A binder for this site on Csm2, a CRISPR system Cms protein from Butyricicoccus, faced a mixed chemical problem. The largely helical surface set hydrophobic and aromatic side chains among arginines and carboxylates, so nonpolar surface had to be covered without stranding charged groups.

Target sequence: MTYNSYGNRSSRPQRNDRSGPRYDRKEQSSAVPEIKPLDVPEDYVDAAEQVMKHLGQPDRQNPSRLRFSITTSKIRNILTLVSDIYNVESRRTAETMLPESNAKLQMLRIRILYEAGRDERDVKPFVEKSKLLEYIKGIQMNREKFIQFAHYMEALVAYHRYYGGRD

Starting nanobody sequence: QVQLQESGGGLVQPGGSLRLSCAASGTNLSVFINGWYRQAPGKERELVASIFSSGITIYAESVEGRFTISRDNVKNTLYLQMNSLKPEDTAMYYCRDFLTGSWGQGTQVTVSS

A model of the two together, with the target as the first chain:
């Protein structure tokens, strides 16, 4: 170890104390990507297929299937929030989402960050490859953009199941 | 509490038809994908038909052209119309709500001469 004769105290208390309340101190690479607002593509069904093909691995026992470590149960809280908002907004024809729906959409952003942070093996790669945070940021109260995002989420689950994904 | 209750299975001759129903409570089938699975003895449960919140449907190759999935959003009920039935369609049929992951108890379909 480079536990040199000292300085390797796990307790660098002054650093911990100074960094404790602020999270903006750079503990990681300075190249952390910014989440950009994006629109769900018009060909979102094809986009969803490509995401699932990227996340899956070939199944040698069934060549027409993929093997996934991600399951729908790991993202069920995300799916439930999307569906709750969809239930309200799909019955409307207004151009702009209800304020209550948008509030739930902001809670969804937080939920996605939480689920990805606590499951870096499965949920985080799913969130990143499917661009959920970018697409949500691109909605900007636009009801039709939210509807297309919800349909994109369904397409992701459909391809996951089609290729042999588990709950 | 989510409950899915299948009905409409039975014994039918090859070439016959059956219509399966799945009444749902405690979940809203209209807001997310759901579908029908089947499981033949000694085989894994397989997805045979799905319907999206948009109404778009997808079928397994083995049943395309013969089976039709539909949903009545007012009755919160999922259907599977099965035509031109073959002995290989013999299986326990289950409906599934993908949002909650819930399964019904199943209804037996037996196609035999």
């Amino acid at each position: 170890m480079t536990y040199n004769s000292y300085g390797n105290r796990s307790s660098r208390p002054q650093r911990n104390d100074r960094s404790g309340p602020r999270y903006d101190r750079k503990e990681q690479s300075s190249a952390v990507p910014e989440i950009k607002p994006l629109d769900v593509p018009e060909d979102y069904v094809d986009a969803a297929e490509q995401v699932m093909k990227h996340l899956g691995q070939p199944d040698r026992q069934n060549p027409s299937r993929l093997r996934f470590s991600i399951t729908t149960s790991k993202i069920r809280n995300i799916l439930t929030l999307v569906s709750d908002i969809y239930n309200v907004e799909s019955r409307r024809t207004a151009e702009t989402m209800l304020p209550e729906s948008n509030a739930k959409l902001q809670m969804l952003r937080i939920r996605i960050l939480y689920e990805a942070g606590r499951d870096e093996r499965d949920v985080k790669p799913f969130v990143e490859k499917s661009k959920l945070l970018e697409y949500i940021k691109g909605i900007q109260m636009n009801r039709e953009k939210f509807i297309q995002f919800a349909h994109y989420m369904e397409a992701l689950v459909a391809y996951h199941r089609y290729y042999g994904g588990r709950d | 509490q989510v409950q899915l209750q299948e009905s409409g299975g039975g014994l039918v001759q090859p070439g016959g038809s059956l219509r399966l129903s799945c009444a749902a409570s405690g979940t809203n089938l209209s807001v997310f994908i759901n579908g029908w699975y089947r499981q033949a003895p000694g085989k894994e449960r397989e997805l045979v038909a799905s319907i999206f919140s948009s109404g778009i449907t997808i079928y397994a190759e083995s049943v395309e052209g013969r089976f039709t999935i539909s949903r009545d959003n007012v009755k919160n009920t999922l259907y599977l119309q099965m035509n031109s039935l073959k002995p290989e369609d013999t299986a326990m049929y289950y409906c599934r709500d993908f949002l909650t992951g819930s399964w019904g108890q199943g209804t037996q379909v037996t196609v035999s001469s």

Residues are numbered sequentially along each chain, not by an antibody scheme. All structures and effects on binding were computed, and none was measured.

In the starting model, the binder's CDR1 lay against target L79, Y86, N87 and E154, its CDR2 against H151, E154 and A158, and its CDR3 against R76, R161 and D167. Each step was compared with the reference, the best design up to that point.

## Step 1: V31I

V31I in CDR1 was predicted to be strongly deleterious. Valine had packed against target S83, Y86 and N87, whereas isoleucine kept only the last two. Binder N28 also lost its hydrogen bond to N87, and F32 its contact with V157. Despite new contacts elsewhere, the extra methylene may have unsettled the loop.

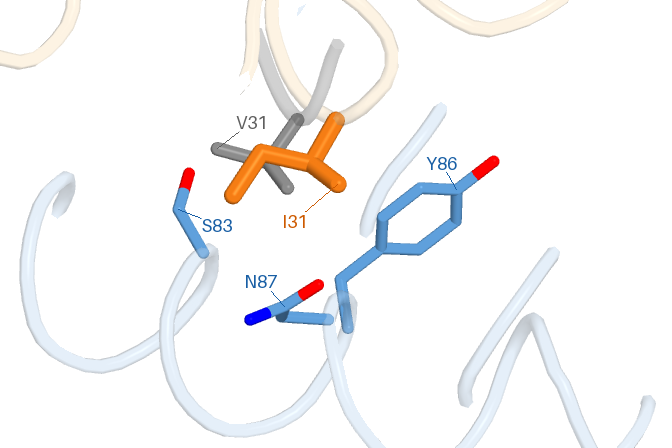
V31I beside target S83, Y86 and N87, with the old side chain in gray, the new one in orange and target residues in blue. In every panel, a dashed line is a polar contact in that particular model; a bond that most other predictions lack is treated as absent in the text.

## Step 2: R96K

The prediction for R96K in CDR3 was strongly beneficial. Both side chains formed a salt bridge with target D167 while lying near the like charge of R161, so the contacts did not explain the gain. Lysine's smaller charged group may have fitted more easily beside that arginine. This design became the reference.

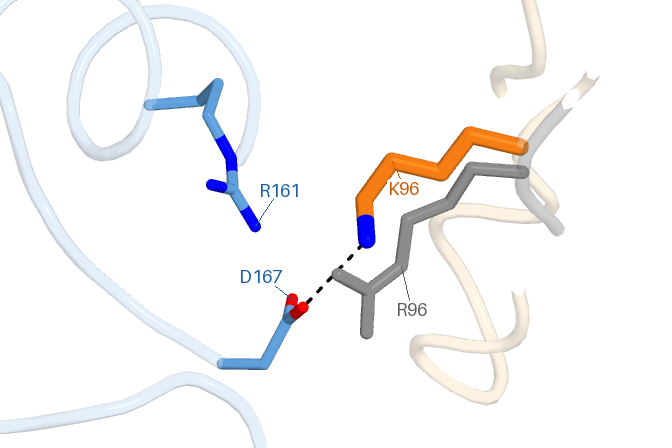
R96K with target R161 and D167.

## Step 3: F52T

F52T in CDR2 was predicted to be deleterious. The phenyl ring had covered target E154 and A158, but threonine only grazed E154. Binder I33 picked up a contact with A158, apparently too little to replace the lost nonpolar surface.

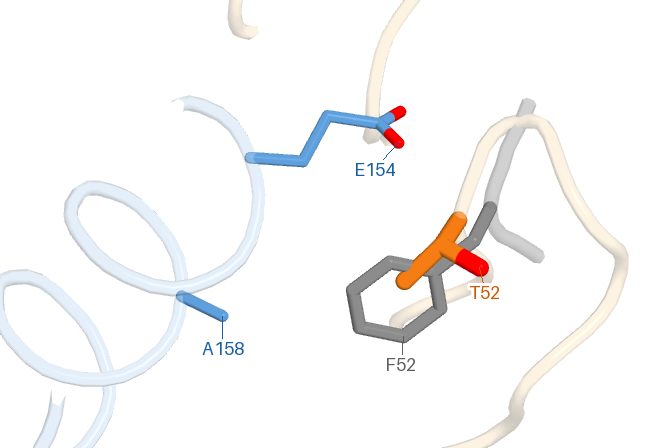
F52T with target E154 and A158.

## Step 4: F52L

F52L also had a deleterious predicted effect. Leucine still packed against target E154 but no longer reached A158. Although binder I33 gained A158 and S54 gained H151, hydrophobic character alone did not seem to substitute for the ring in this setting.

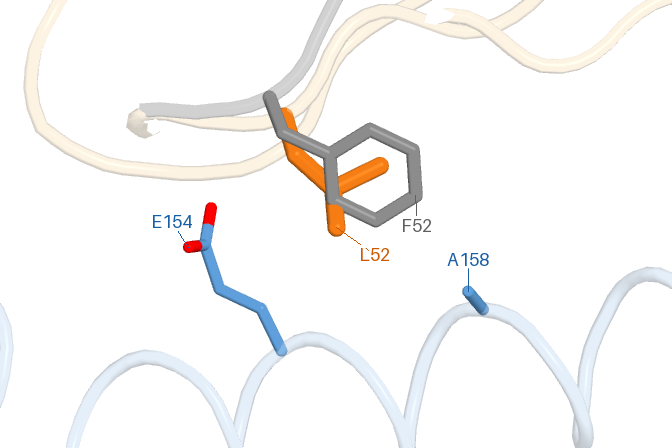
F52L with target E154 and A158.

## Step 5: V31I/S54N/G101S

Together, V31I/S54N/G101S were predicted to be strongly deleterious. In CDR2, N54 hydrogen-bonded to target Y44 and packed against H151, where serine had made only glancing contacts. In CDR3, S101 added a hydrogen bond to R76. However, I31 retained only N87, and the bonds from binder N28 to N87 and from the L99 backbone to R76 disappeared. The result resembled that of V31I alone, leaving the value of the other two substitutions unknown.

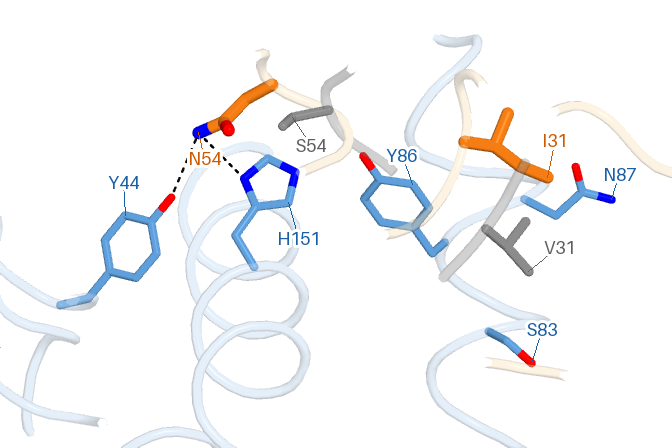
V31I and S54N with target Y44, S83, Y86, N87 and H151.

## Step 6: F52W

F52W was predicted to be strongly deleterious. The model could not place this variant with confidence, so its contacts could not be interpreted. The indole was possibly too large for the space phenylalanine had occupied over target E154 and A158.

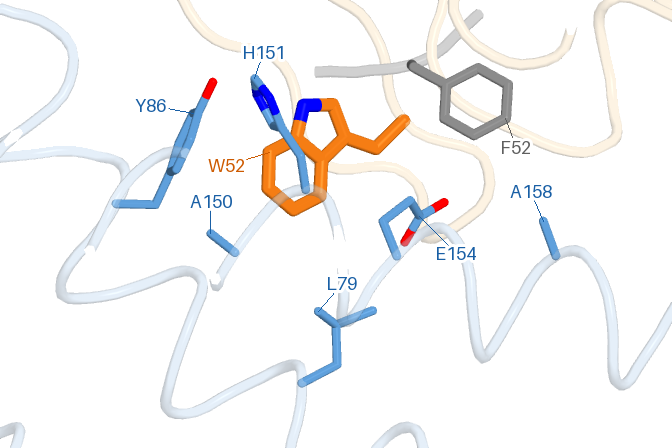
F52W with target residues including H151, E154 and A158.

## Step 7: F52N/K96Q/L99Y

For F52N/K96Q/L99Y, the predicted effect was strongly deleterious, and no reliable binding mode emerged. The substitutions made the side chain over target A158 polar, removed the charge paired with D167, and enlarged the residue resting on L79 and S83. Any of these could have contributed.

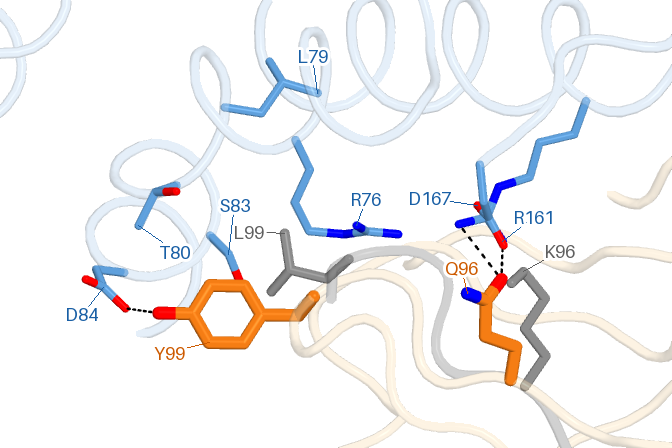
L99Y and K96Q with target residues including R76, L79, S83, R161 and D167.

## Step 8: I33V/F52L/I58L

I33V/F52L/I58L was predicted to be beneficial. In CDR1, V33 preserved the backbone hydrogen bond to target E154 and added packing against V157. L52 touched E154 and A155, while L58 in CDR2 reached A158 and Y159, where isoleucine had made no stable contact. Framework L47 gained R161, although V31 lost S83.

Since F52L alone had been unfavorable, its partners presumably compensated, perhaps because L58 covered the alanine that the ring had vacated. Their separate contributions were not resolved. All three substitutions were carried into the new reference.

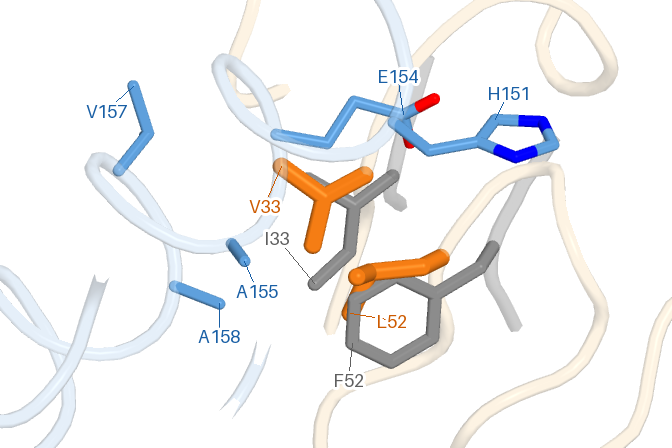
F52L and I33V with target H151, E154, A155, V157 and A158.

## Step 9: S53D

S53D in CDR2 was predicted to be strongly deleterious. Serine had hydrogen-bonded to target Y86 and E154, engaging the latter through both side chain and backbone. The variant had no dependable placement, plausibly because aspartate replaced a hydrogen-bond donor with a negative charge beside the glutamate.

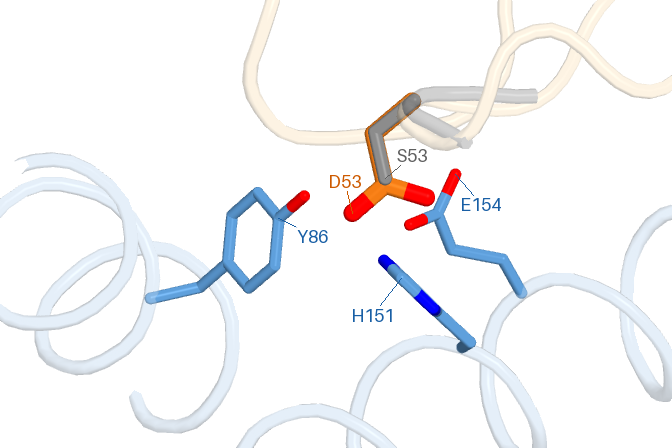
S53D laid onto the earlier design's pose, with target Y86, H151 and E154.

## Step 10: S54T

A beneficial effect was predicted for S54T. Threonine packed against target H151 as serine had, and the new contacts arose elsewhere: binder L52 reached A158, L58 reached Y162, and framework E44 formed a salt bridge with R166. The added methyl group may have subtly reseated CDR2. The reference now included T54.

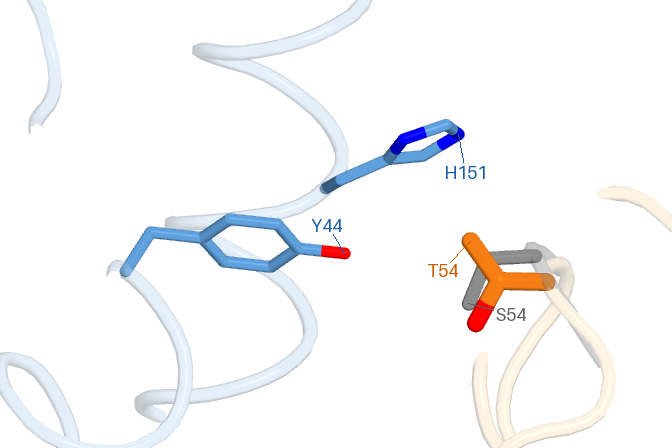
S54T with target Y44 and H151.

## Step 11: V33I/K96R/F98Y

V33I/K96R/F98Y was predicted to be strongly deleterious. In CDR3, Y98 kept phenylalanine's contacts with target V157 and R161 and added T72 and a backbone hydrogen bond to R76. I33 traded packing on E154 for A158. R96 still paired with D167 but now lay near both R76 and R161, while binder V31, L47 and L52 each lost a contact. Restoring arginine was a plausible cause, given step 2, but was not isolated here.

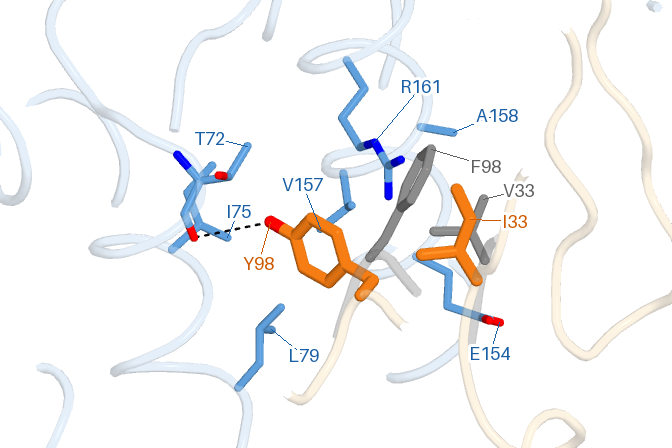
F98Y and V33I with target residues including T72, E154, V157, A158 and R161.

## Step 12: F32M

The single substitution F32M in CDR1 was predicted to be strongly deleterious. Phenylalanine had bridged target L79, E154 and V157, whereas methionine touched only E154. Binder F98 gained T72 and L79, but a flexible chain apparently could not fill this hydrophobic patch as the ring had.

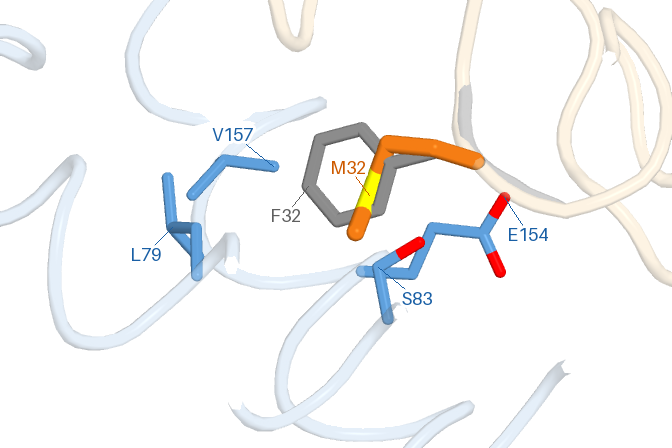
F32M with target L79, S83, E154 and V157.

## Step 13: S53T

S53T was predicted to be neutral. Threonine preserved both hydrogen bonds to target E154, added one to Y86, and packed against both residues. The extra contacts brought no clear advantage, suggesting that the shared hydroxyl was what mattered. The reference kept serine.

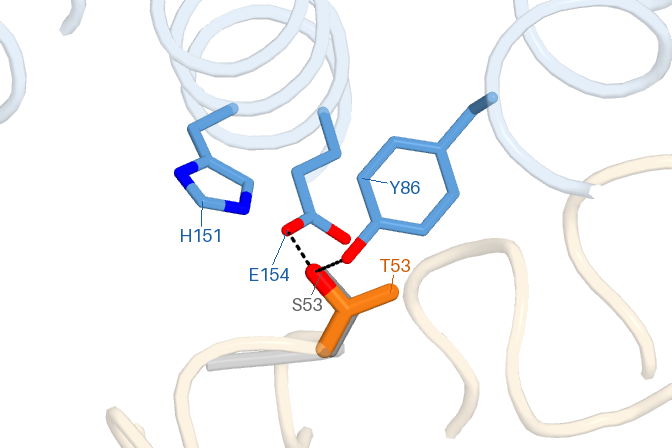
S53T with target Y86, H151 and E154.

## Step 14: S53A

For S53A, the prediction was strongly deleterious, and the model found no convincing arrangement of the complex. Alanine lacked the hydroxyl that had bonded to target E154 and introduced neither bulk nor charge. Alongside the aspartate and threonine variants, this pointed to a need for a small hydrogen-bond donor.

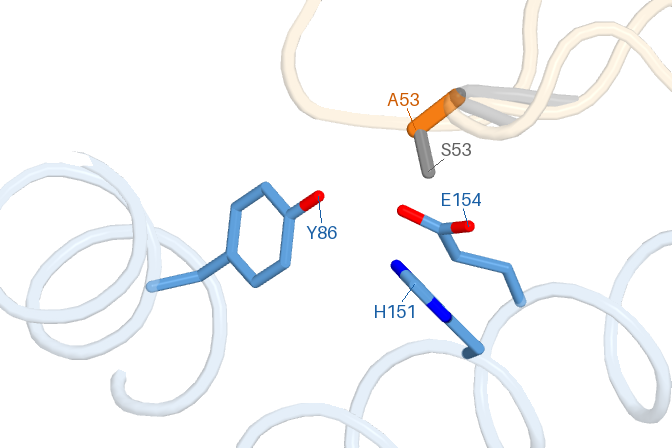
S53A with target Y86, H151 and E154.

## Step 15: V31S/F32W/K96R

V31S/F32W/K96R was predicted to be strongly deleterious. S31 kept target Y86 and hydrogen-bonded to N87. W32 retained L79 and E154 but exchanged V157 for V82 and M153. R96 made the same contacts as lysine, while the framework lost the hydrogen bond from Y37 to R161 and the salt bridge from E44 to R166. The return of arginine again prevented any separate judgment of the other substitutions.

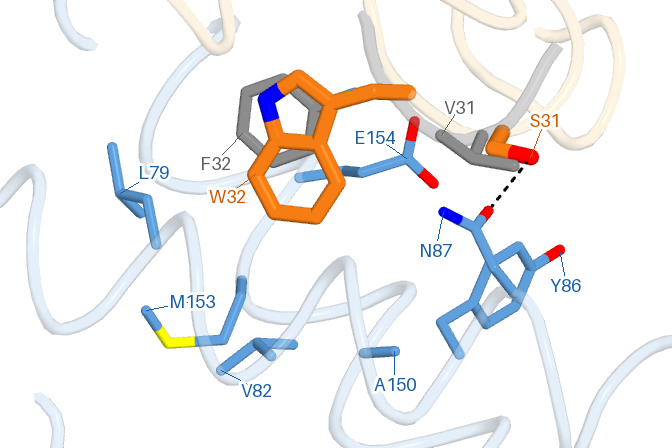
F32W and V31S with target residues including L79, V82, Y86, N87, M153 and E154.

## The resulting design

The best design was the reference from step 10, carrying I33V/F52L/S54T/I58L/R96K. Its interface was modelled with confidence, and its predicted binding was far better than that of the starting nanobody.

Final sequence: QVQLQESGGGLVQPGGSLRLSCAASGTNLSVFVNGWYRQAPGKERELVASILSTGITLYAESVEGRFTISRDNVKNTLYLQMNSLKPEDTAMYYCKDFLTGSWGQGTQVTVSS

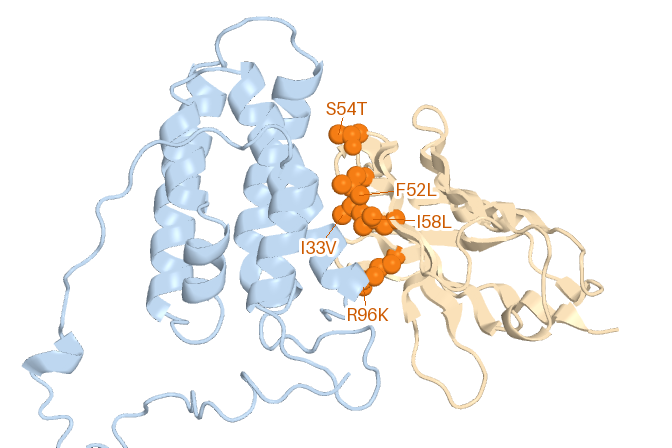
The final complex, with the target in pale blue, the binder in pale orange and side chains that differ from the start as orange spheres.

The predictions favored an interface organized around target E154, held by the backbones of binder residues 33 and 53 and by a serine or threonine hydroxyl at 53. Beside it, they favored phenylalanine at 32 over L79 and V157, and valine at 31 against Y86 and N87. Threonine at 54 suited H151, while V33, L52 and L58 worked as a set across the helix from E154 to Y162.

At the charged edge, lysine was preferred to arginine at 96, pairing with D167 beside R161. Binder F98, L99 and framework Y37, E44 and L47 completed the modelled interface, though none was varied alone.

The substitutions to avoid, on these predictions, were isoleucine at 31, methionine at 32, aspartate or alanine at 53, and threonine, tryptophan or an unaccompanied leucine at 52. Added hydrogen bonds did not reliably improve a design, and they were no safeguard when established contacts were lost.